# Shaping a minibinder against Shewanella Cas2

The starting design is an 80-residue minibinder that lies along a strand of its target, the CRISPR-associated endoribonuclease Cas2 from Shewanella.

Target sequence: MSNHKYQFLICYDIREPRRLQKLQRLLRRHCLKLQASVYLFKGNSQAGESLRQQISQHIDRRQDDVRVYQLSLHCLCEFYGLLPWPKEIFYADLPVFRHQPLIAHAAQAK

Starting design: GRLFRRGERRTVTVRFPDGREQEMTVRLSENMSDEEYEEAERIIEEMRQGKLARDEMVIVIRDEDGEIVRVIKVRRHRRR

Modelled complex:
């Protein structure tokens, strides 16, 4: 059985504010925002190809860094950093995203 | 020298800008390109040394066996 769903992780660093705002507007319409500068696309192949073309139209290949990673259905994505998400993001038919809980250390203020 | 051998399993403590620490299992996939491997090693070492900036985040992508196949550092800047 073939699975026609396409799932992409889209990560970017856009150097010019106007291009950034336009790309963010495009991605908000078609993708799920996972974190700042990180979006997840899920759709069919035609929608995925169309989005990829539109992303290409919004970037300056010499200045901007946009990376698109096709994800398998069973990969695990872990996020490390000062994240706004307090807990694991879970989607039934997408990779399990895990926000690692904070580990307290001896410098606890309390 | 390399900080991590491909296929070698290690547990590292990563440090964040606010002083928090977190354990991470590192087992880099044998199938990573040299470029992907070098980038992953560099980013993981930055996390171990507490050099991750407050506006940076690292994404670790693992396969079904728990091996790391990609490490991505993302920076959020709205001004230049």
């Amino acid at each position: 059985m073939s699975n026609h769903k396409y799932q992409f992780l889209i990560c970017y660093d856009i150097r010019e504010p106007r291009r950034l705002q336009k790309l963010q507007r495009l991605l908000r319409r078609h993708c799920l925002k996972l974190q700042a500068s990180v979006y997840l696309f899920k759709g069919n192949s035609q929608a995925g190809e169309s989005l990829r073309q539109q992303i290409s139209q919004h970037i300056d290949r010499r200045q901007d860094d946009v990376r698109v990673y096709q994800l398998s259905l069973h990969c695990l994505c872990e996020f490390y950093g000062l994240l706004p998400w307090p807990k694991e993001i879970f989607y039934a038919d997408l990779p399990v995203f895990r926000h690692q809980p904070l580990i307290a250390h001896a410098a606890q203020a309390k | 020298g390399r900080l991590f051998r491909r296929g070698e399993r290690r547990t590292v403590t990563v440090r964040f800008p606010d002083g928090r620490e977190q354990e991470m299992t590192v087992r880099l996939s044998e199938n990573m390109s040299d470029e992907e491997y070098e980038e992953a090693e560099r980013i993981i070492e930055e996390m171990r040394q507490g050099k991750l900036a407050r506006d940076e985040m690292v994404i670790v992508i693992r396969d079904e066996d728990g091996e790391i196949v990609r490490v991505i550092k993302v920076r959020r800047h709205r001004r230049r």

The binder's third strand pairs edge to edge with the target: Val58, Val60 and Arg62 form backbone hydrogen bonds with target Tyr80, Glu78 and Leu76, respectively. On one flank, the binder's first two strands and its helix gather around target Tyr80. On the other, its fourth strand reaches target Tyr69, Cys11 and Val38.

All structures here are computed, and each effect is an estimate from the modelled interface rather than a measurement. Each trial mutates the running best, which at first is the starting design.

## The paired strand and its surroundings

Trial 1 makes R20M and V58L. Binder Arg20 rests against target Leu102, while Val58 pairs with the backbone of target Tyr80. Predicted affinity is about unchanged, and the mutations are not kept. Leu58 retains the pairing and adds packing against Tyr80, but Met20 has no lasting contact and binder Gln22 loses its hydrogen bond to target Gln100. Gains and losses may cancel.

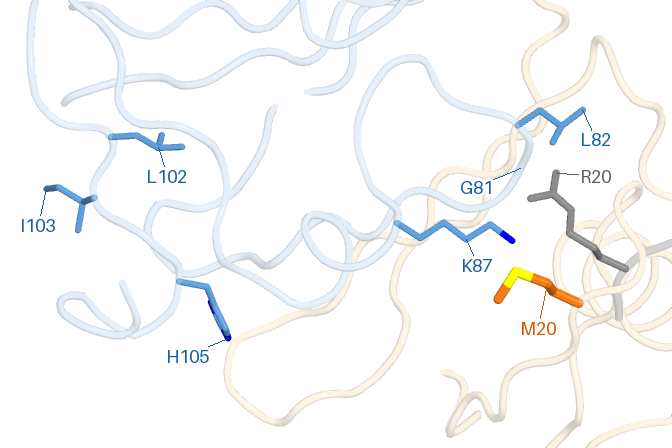
R20M near target Leu102 and Ile103, with the old side chain gray, the new one orange and target residues blue. Dashes in these pictures mark polar contacts in a single prediction; only those that persist from model to model count as bonds in the text.

Trial 2 combines I59V, I61V and I72E. Binder Ile59 contacts target Leu9, Val38 and Phe79; Ile61 meets target Leu71, Cys75 and Cys77; and Ile72 lies on target Tyr69. The variant ranks far lower and cannot be placed reliably on Cas2. Trimming two hydrophobic side chains and charging a third probably removes too much nonpolar packing.

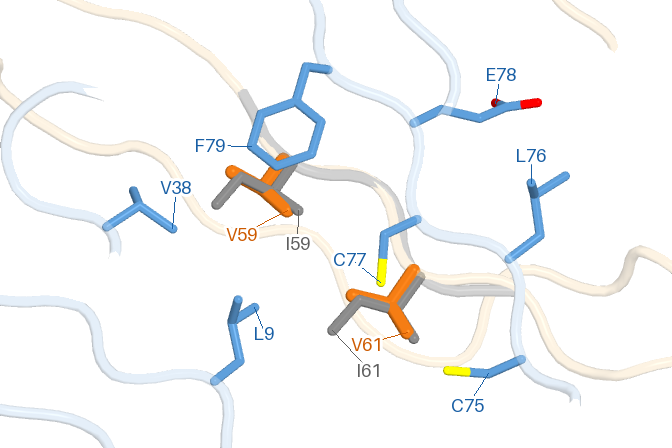
I59V and I61V, overlaid on the earlier pose, near target Leu9, Val38, Cys77 and Phe79.

Trial 3 tests V14A, R20D, I61D and R70F. Binder Val14 grazes target Tyr80, while Arg20, Ile61 and Arg70 touch target Leu102, the Leu71 patch and Tyr69, respectively. Predicted affinity falls sharply, and no dependable complex emerges. Asp61 is a likely contributor, since burying a carboxylate among nonpolar groups strips away its water without offering a partner.

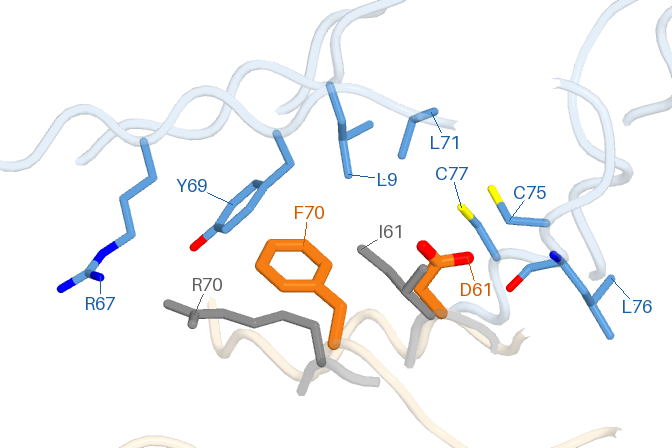
I61D and R70F, superimposed on the earlier pose, beside target Tyr69, Leu71 and Cys77.

Trial 4 introduces D18S, V58G and I72N, where the old residues meet target Leu82, Tyr80 and Tyr69, respectively. This variant is expected to be a much weaker binder, and its position is uncertain. Glycine can still make backbone hydrogen bonds, but its flexibility may loosen the paired strand, while asparagine offers Tyr69 less nonpolar surface.

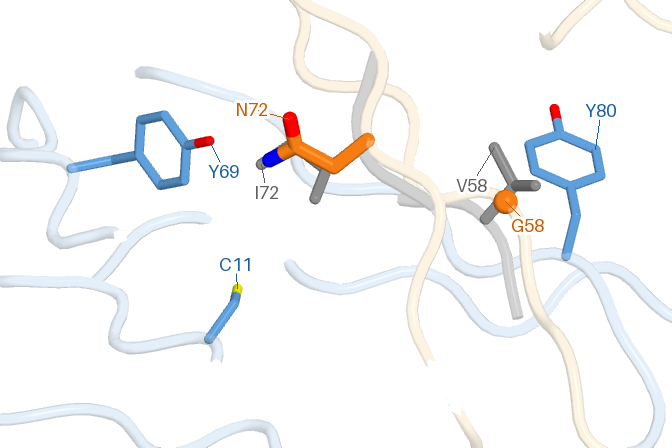
V58G and I72N, laid onto the earlier pose, with target Tyr69 and Tyr80.

Trial 5 changes two binder loops with R54L and E64S. Arg54 leans on target Leu82, and Glu64 on target His74. The pair is predicted to be harmless but brings no gain, so it is set aside. Leu54 still meets Leu82, Ser64 only brushes His74, and binder Pro17 loses its contact with Leu82. Neither original charge appears essential.

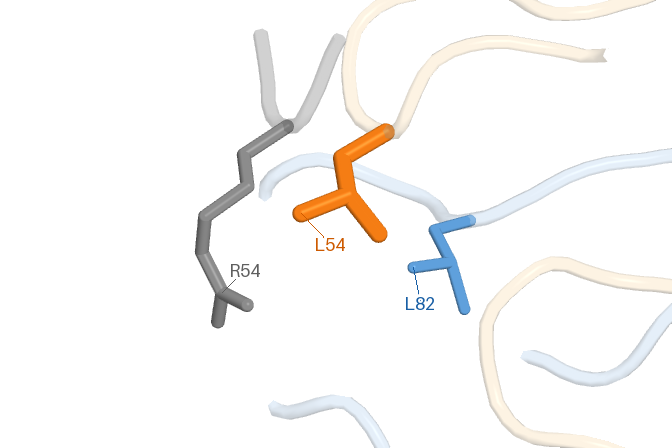
R54L beside target Leu82.

Trial 6 makes E23D, E56F, I59F and E64L. Binder Glu23 has no regular partner, Glu56 skims target Gly81, Ile59 sits among target Leu9, Val38 and Phe79, and Glu64 touches target His74. The predicted effect is negative. The new residues keep the same neighbours, although binder Gln22 loses its hydrogen bond. Phenylalanine may be too bulky at position 59, but the contacts do not settle the cause.

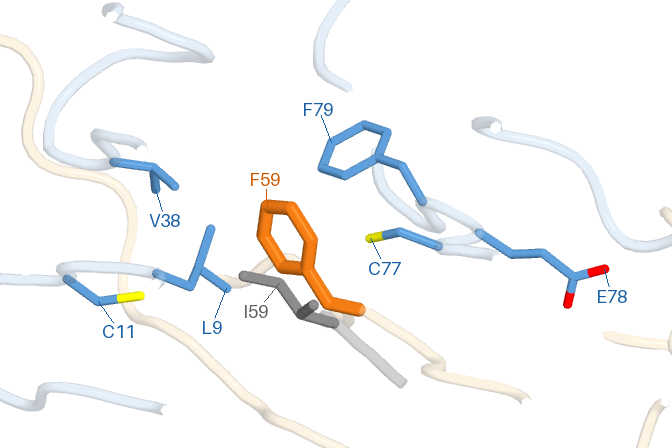
I59F among target Leu9, Val38 and Phe79.

Trial 7 combines E21D, V60Y, I61E and R80Y. Binder Val60 pairs with target Glu78 and touches Tyr80, and Ile61 covers the target's Leu71 patch. Binder Glu21 only grazes target Ile103 and His105, and Arg80 has no stable contact. The variant ranks far lower, without a credible binding arrangement. As in trial 3, an acid at position 61 is suspect, though the large Tyr60 could also interfere.

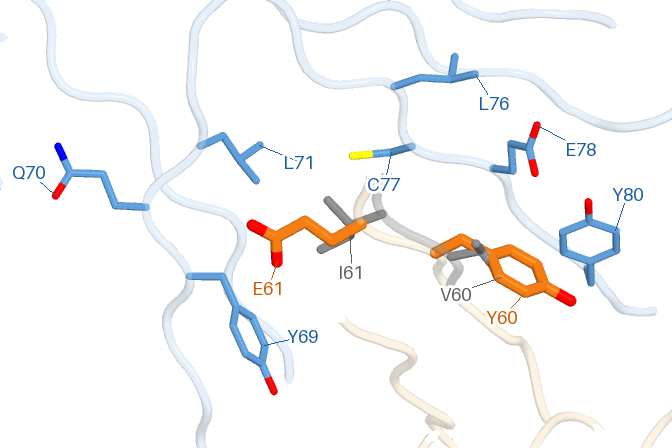
I61E and V60Y, overlaid on the earlier pose, near target Leu71, Glu78 and Tyr80.

Trial 8 tests R10A, F16D, E36D and M57E. Binder Phe16 touches target Tyr80 and Gly81, and Met57 touches target Gln35, Phe79 and Leu83; Arg10 and Glu36 make no lasting contact. The ranking hardly moves, and the starting design stays. Asp16 now meets target Leu82, while Glu57 keeps methionine's neighbours and hydrogen bonds to Gln35. Binder Gln22 again loses its bond. The partly polar site around position 57 seems to accept a charge on a long side chain.

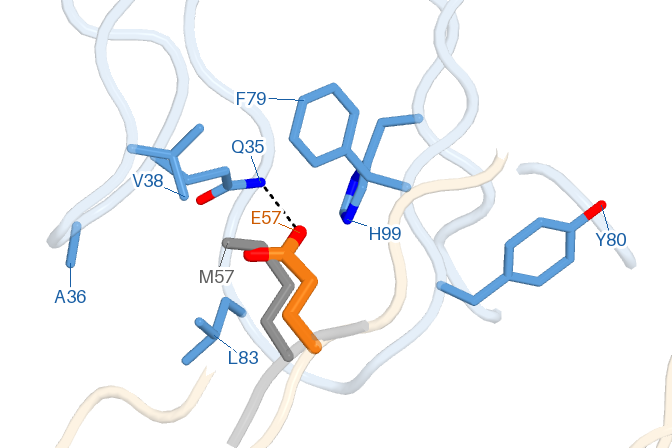
M57E with target Gln35, Phe79 and Leu83.

Trial 9 introduces R54G, R62E, E64D and R76M. Besides pairing with and lying against target Leu76, binder Arg62 forms a salt bridge with target Glu78. The other three touch target Leu82, His74 and Ala36. The set is predicted to be very harmful, leaving the binder's placement unresolved. Repulsion between Glu62 and target Glu78 is a plausible cause, although it is not tested alone.

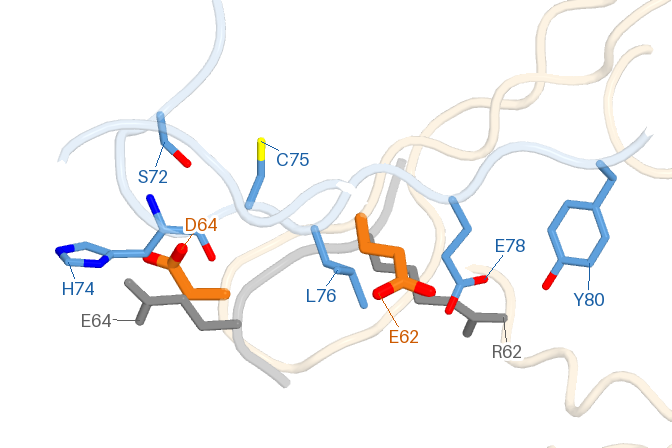
R62E and E64D, superimposed on the earlier pose, beside target His74, Leu76 and Glu78.

## The two flanks of the paired strand

Trial 10 makes Q22R, M24L and E30K. Binder Gln22 hydrogen bonds to target Gln100, Met24 rests on target Tyr80, and Glu30 has no regular partner. Predicted affinity rises, and this variant becomes the running best. Arg22 hydrogen bonds to target His99 and lies along Pro101, Leu102 and Ile103. Leu24 keeps the Tyr80 contact, and Lys30 remains unengaged. Arginine's longer reach may help, but so may leucine's fit.

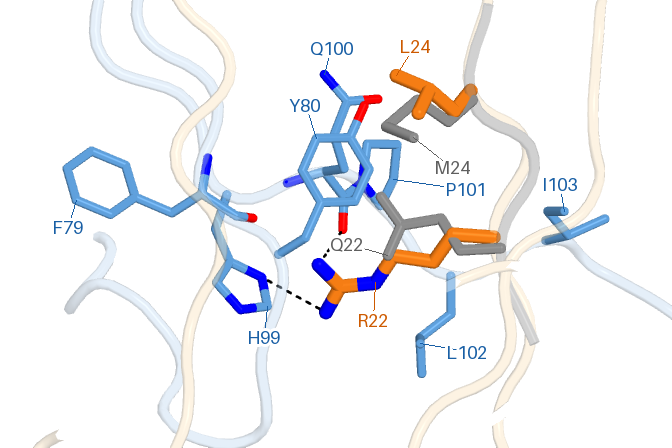
Q22R and M24L near target Tyr80, His99, Pro101 and Leu102.

Trial 11 applies L24F and R76W to that design, in which binder Leu24 touches target Tyr80 and Arg76 touches target Ala36 and Leu83. The result is expected to be a weaker binder. Both aromatic replacements keep the same partners, so the contacts offer no clear explanation; the rings may simply fit less comfortably.

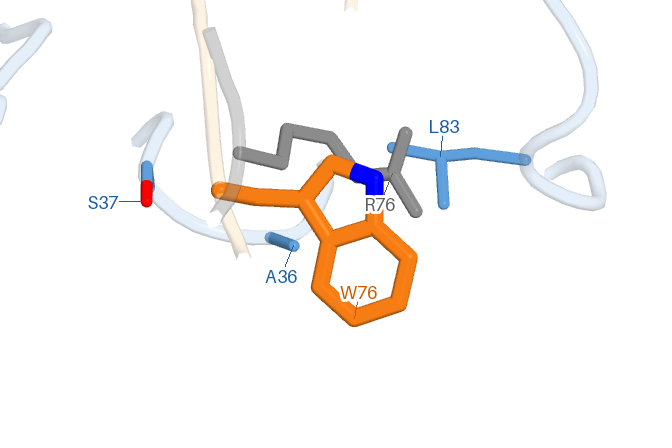
R76W beside target Ala36, Ser37 and Leu83.

Trial 12 tries R76W with E21Q and R62A. Binder Arg76 again starts against target Ala36 and Leu83, Glu21 brushes target Leu102 and Ile103, and Arg62 engages target Leu76 and Glu78. Predicted affinity falls steeply, with no trustworthy placement. Alanine cannot form the salt bridge, and Trp76 still allowed a defined complex in trial 11, so suspicion again falls on losing Arg62.

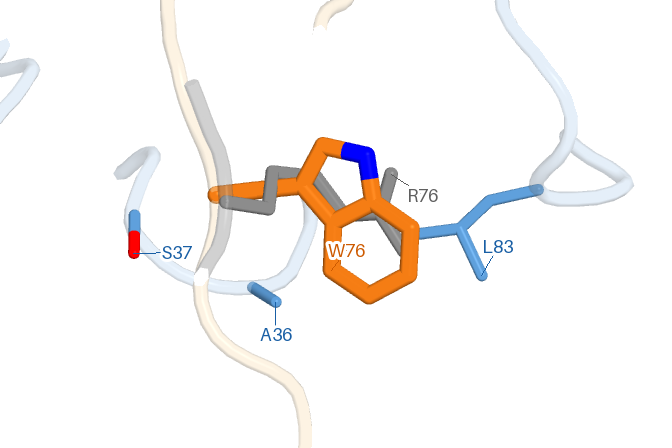
R76W with target Ala36, Ser37 and Leu83 around it.

Trial 13 combines R22E, M57L, V74I and R78H. Binder Arg22 lies along target His99 to Ile103, Met57 meets target Gln35 and Phe79, Val74 touches target Cys11, and Arg78 has no stable contact. The variant ranks higher, and all four mutations are carried forward.

Glu22 now rests on target Gln100, while Leu57 and Ile74 keep their predecessors' partners. In the binder's tail, His78 reaches target Leu20, Arg76 adds target Ser37, and His77 gains a backbone hydrogen bond to target Asp13 and packing against Arg15. This wider footprint may explain the gain, which comes despite giving up the Arg22 contacts.

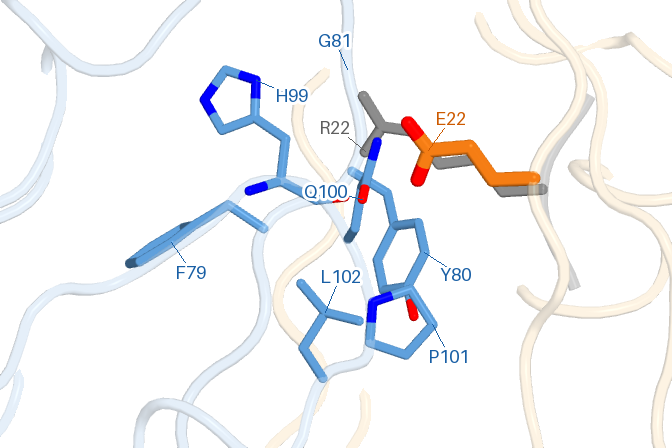
R22E near target His99, Gln100 and Pro101.

Trial 14 tests F16L and E36N. Binder Phe16 lies against target Tyr80 and Gly81, while Glu36, in the helix, has no lasting contact. The predicted effect is positive, giving a new running best. Leu16 keeps Tyr80, and binder Pro17 takes up Gly81. Binder Arg76 and His78 gain hydrogen bonds to the backbones of target Ala36 and Arg15, respectively. The smaller leucine may let the binder settle more closely, though Asn36, still without a partner, could act indirectly.

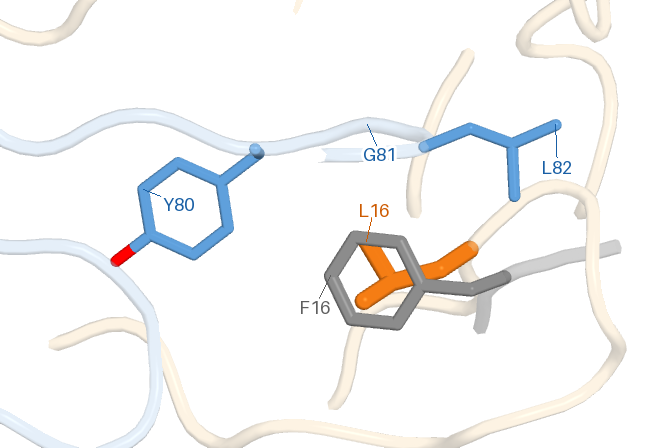
F16L beside target Tyr80, Gly81 and Leu82.

## The binder's tail and the central strands

Trial 15 introduces L57I, I72F, I74L and R76T. The first three positions touch target Phe79, Tyr69 and Cys11, respectively. Binder Arg76 hydrogen bonds to target Gln35 and the backbones of Ala36 and Leu82, and rests on Ser37. These mutations are predicted to be very harmful.

The binder shifts. Phe72 and Leu74 keep their partners, but Ile57 trades Phe79 for target Gln35, Gly81 and Leu83, and Thr76 makes only glancing contact. Binder Lys73 and His77 lose backbone hydrogen bonds to target Arg67 and Asp13. Threonine is probably too short to sustain arginine's network, and the altered branching at 57 may add to the loss.

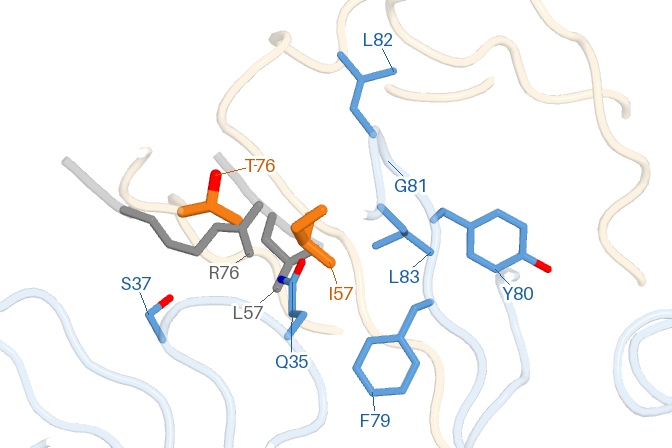
L57I and R76T near target Gln35, Ser37, Phe79 and Leu83.

Trial 16 makes R76K, H77Y and R79Q. Binder Arg76 holds the network just described, His77 engages target Asp13 and Arg15, and Arg79 touches target Leu82. The variant ranks far lower. Lys76 merely rests on target Ala36, and Tyr77 on Asp13. Gln79 hydrogen bonds to Asp13 and reaches target Tyr12 and Leu20, but binder Lys73 and His78 lose their hydrogen bonds. Positive charge alone seems insufficient at 76, where arginine's forked tip can donate several hydrogen bonds across a wider span than lysine's amine.

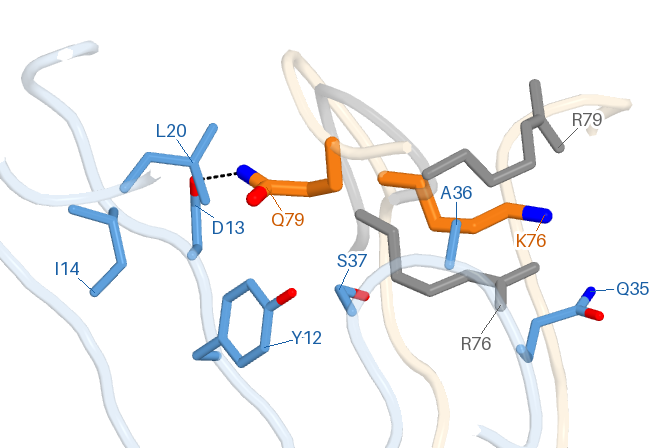
R76K and R79Q among target Tyr12, Asp13, Leu20 and Ala36.

Trial 17 pairs L57D with I74V. Binder Leu57 touches target Phe79, and Ile74 touches target Cys11. Predicted affinity falls a long way. Asp57 hydrogen bonds to target Gln35 but leaves Phe79, the binder shifts, and its Arg76 loses bonds to target Gln35 and Ala36. Val74, the original residue, meets Cys11 and target Val38. Since glutamate was tolerated at 57 in trial 8, aspartate's short reach is a likelier problem than charge alone.

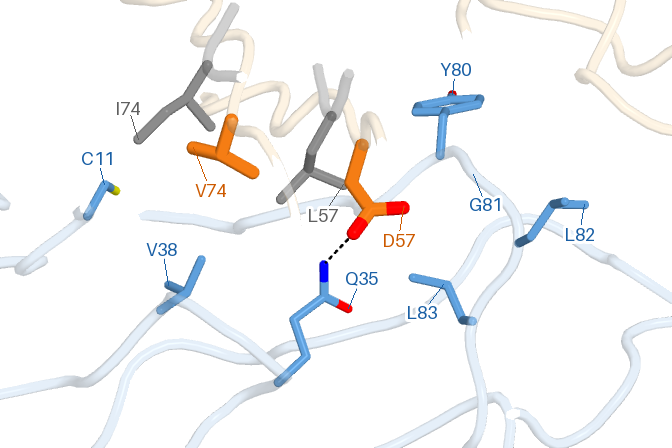
L57D and I74V with target Cys11, Gln35 and Val38.

Trial 18 tests D18G and V60Y. Binder Asp18 leans on target Leu82, while Val60 pairs with target Glu78 and touches Tyr80. The predicted effect is strongly negative, and no reliable complex forms. Tyrosine may crowd the paired strands, consistent with trial 7, but glycine could also loosen the loop at 18.

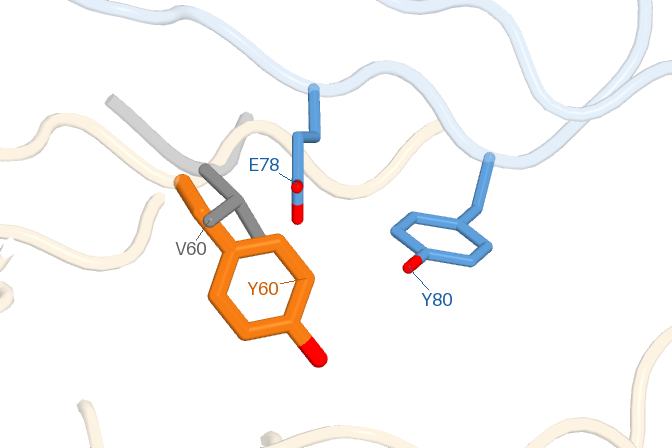
V60Y beside target Glu78 and Tyr80.

## The interface as a whole

The best design overall comes from trial 14 and is expected to be a much stronger binder than the start, with a confidently predicted interface. It carries F16L, Q22E, M24L, E30K, E36N, M57L, V74I and R78H.

Final design: GRLFRRGERRTVTVRLPDGREEELTVRLSKNMSDENYEEAERIIEEMRQGKLARDELVIVIRDEDGEIVRVIKIRRHHRR

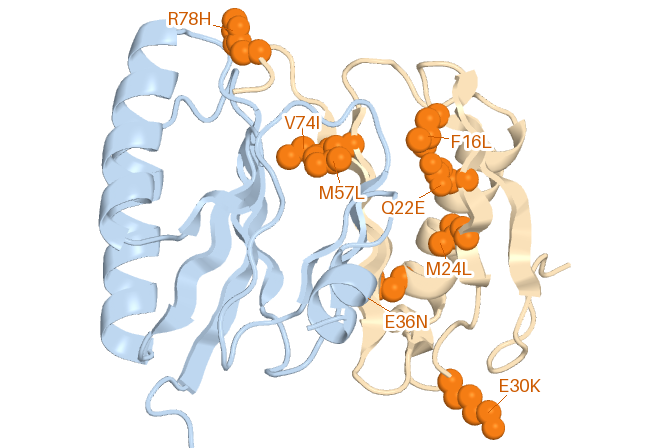
The final complex, with the target pale blue, the binder pale orange and side chains that differ from the start as orange spheres.

The predictions favor a binder strand that pairs with target Leu76, Glu78 and Tyr80. Because mutations came in groups, preferences at single positions are inferences. They point to valine or leucine at binder position 58, valine at 60, isoleucines at 59 and 61 for the hydrophobic patches, and arginine at 62 opposite target Glu78.

On the flanks, the favored design places leucines at 16 and 24 against target Tyr80, a side chain such as leucine at 57 that reaches target Phe79, and isoleucines at 72 and 74 against target Tyr69 and Cys11. Its tail supplies hydrogen bonds, through Arg76 near target Gln35 and through His77 and His78 near target Asp13 and Arg15.

The predictions argue against acids at 61 or 62, glycine in the paired strand, bulky rings at 59 or 60, polar residues at 72, aspartate at 57, and replacing Arg76, even with lysine.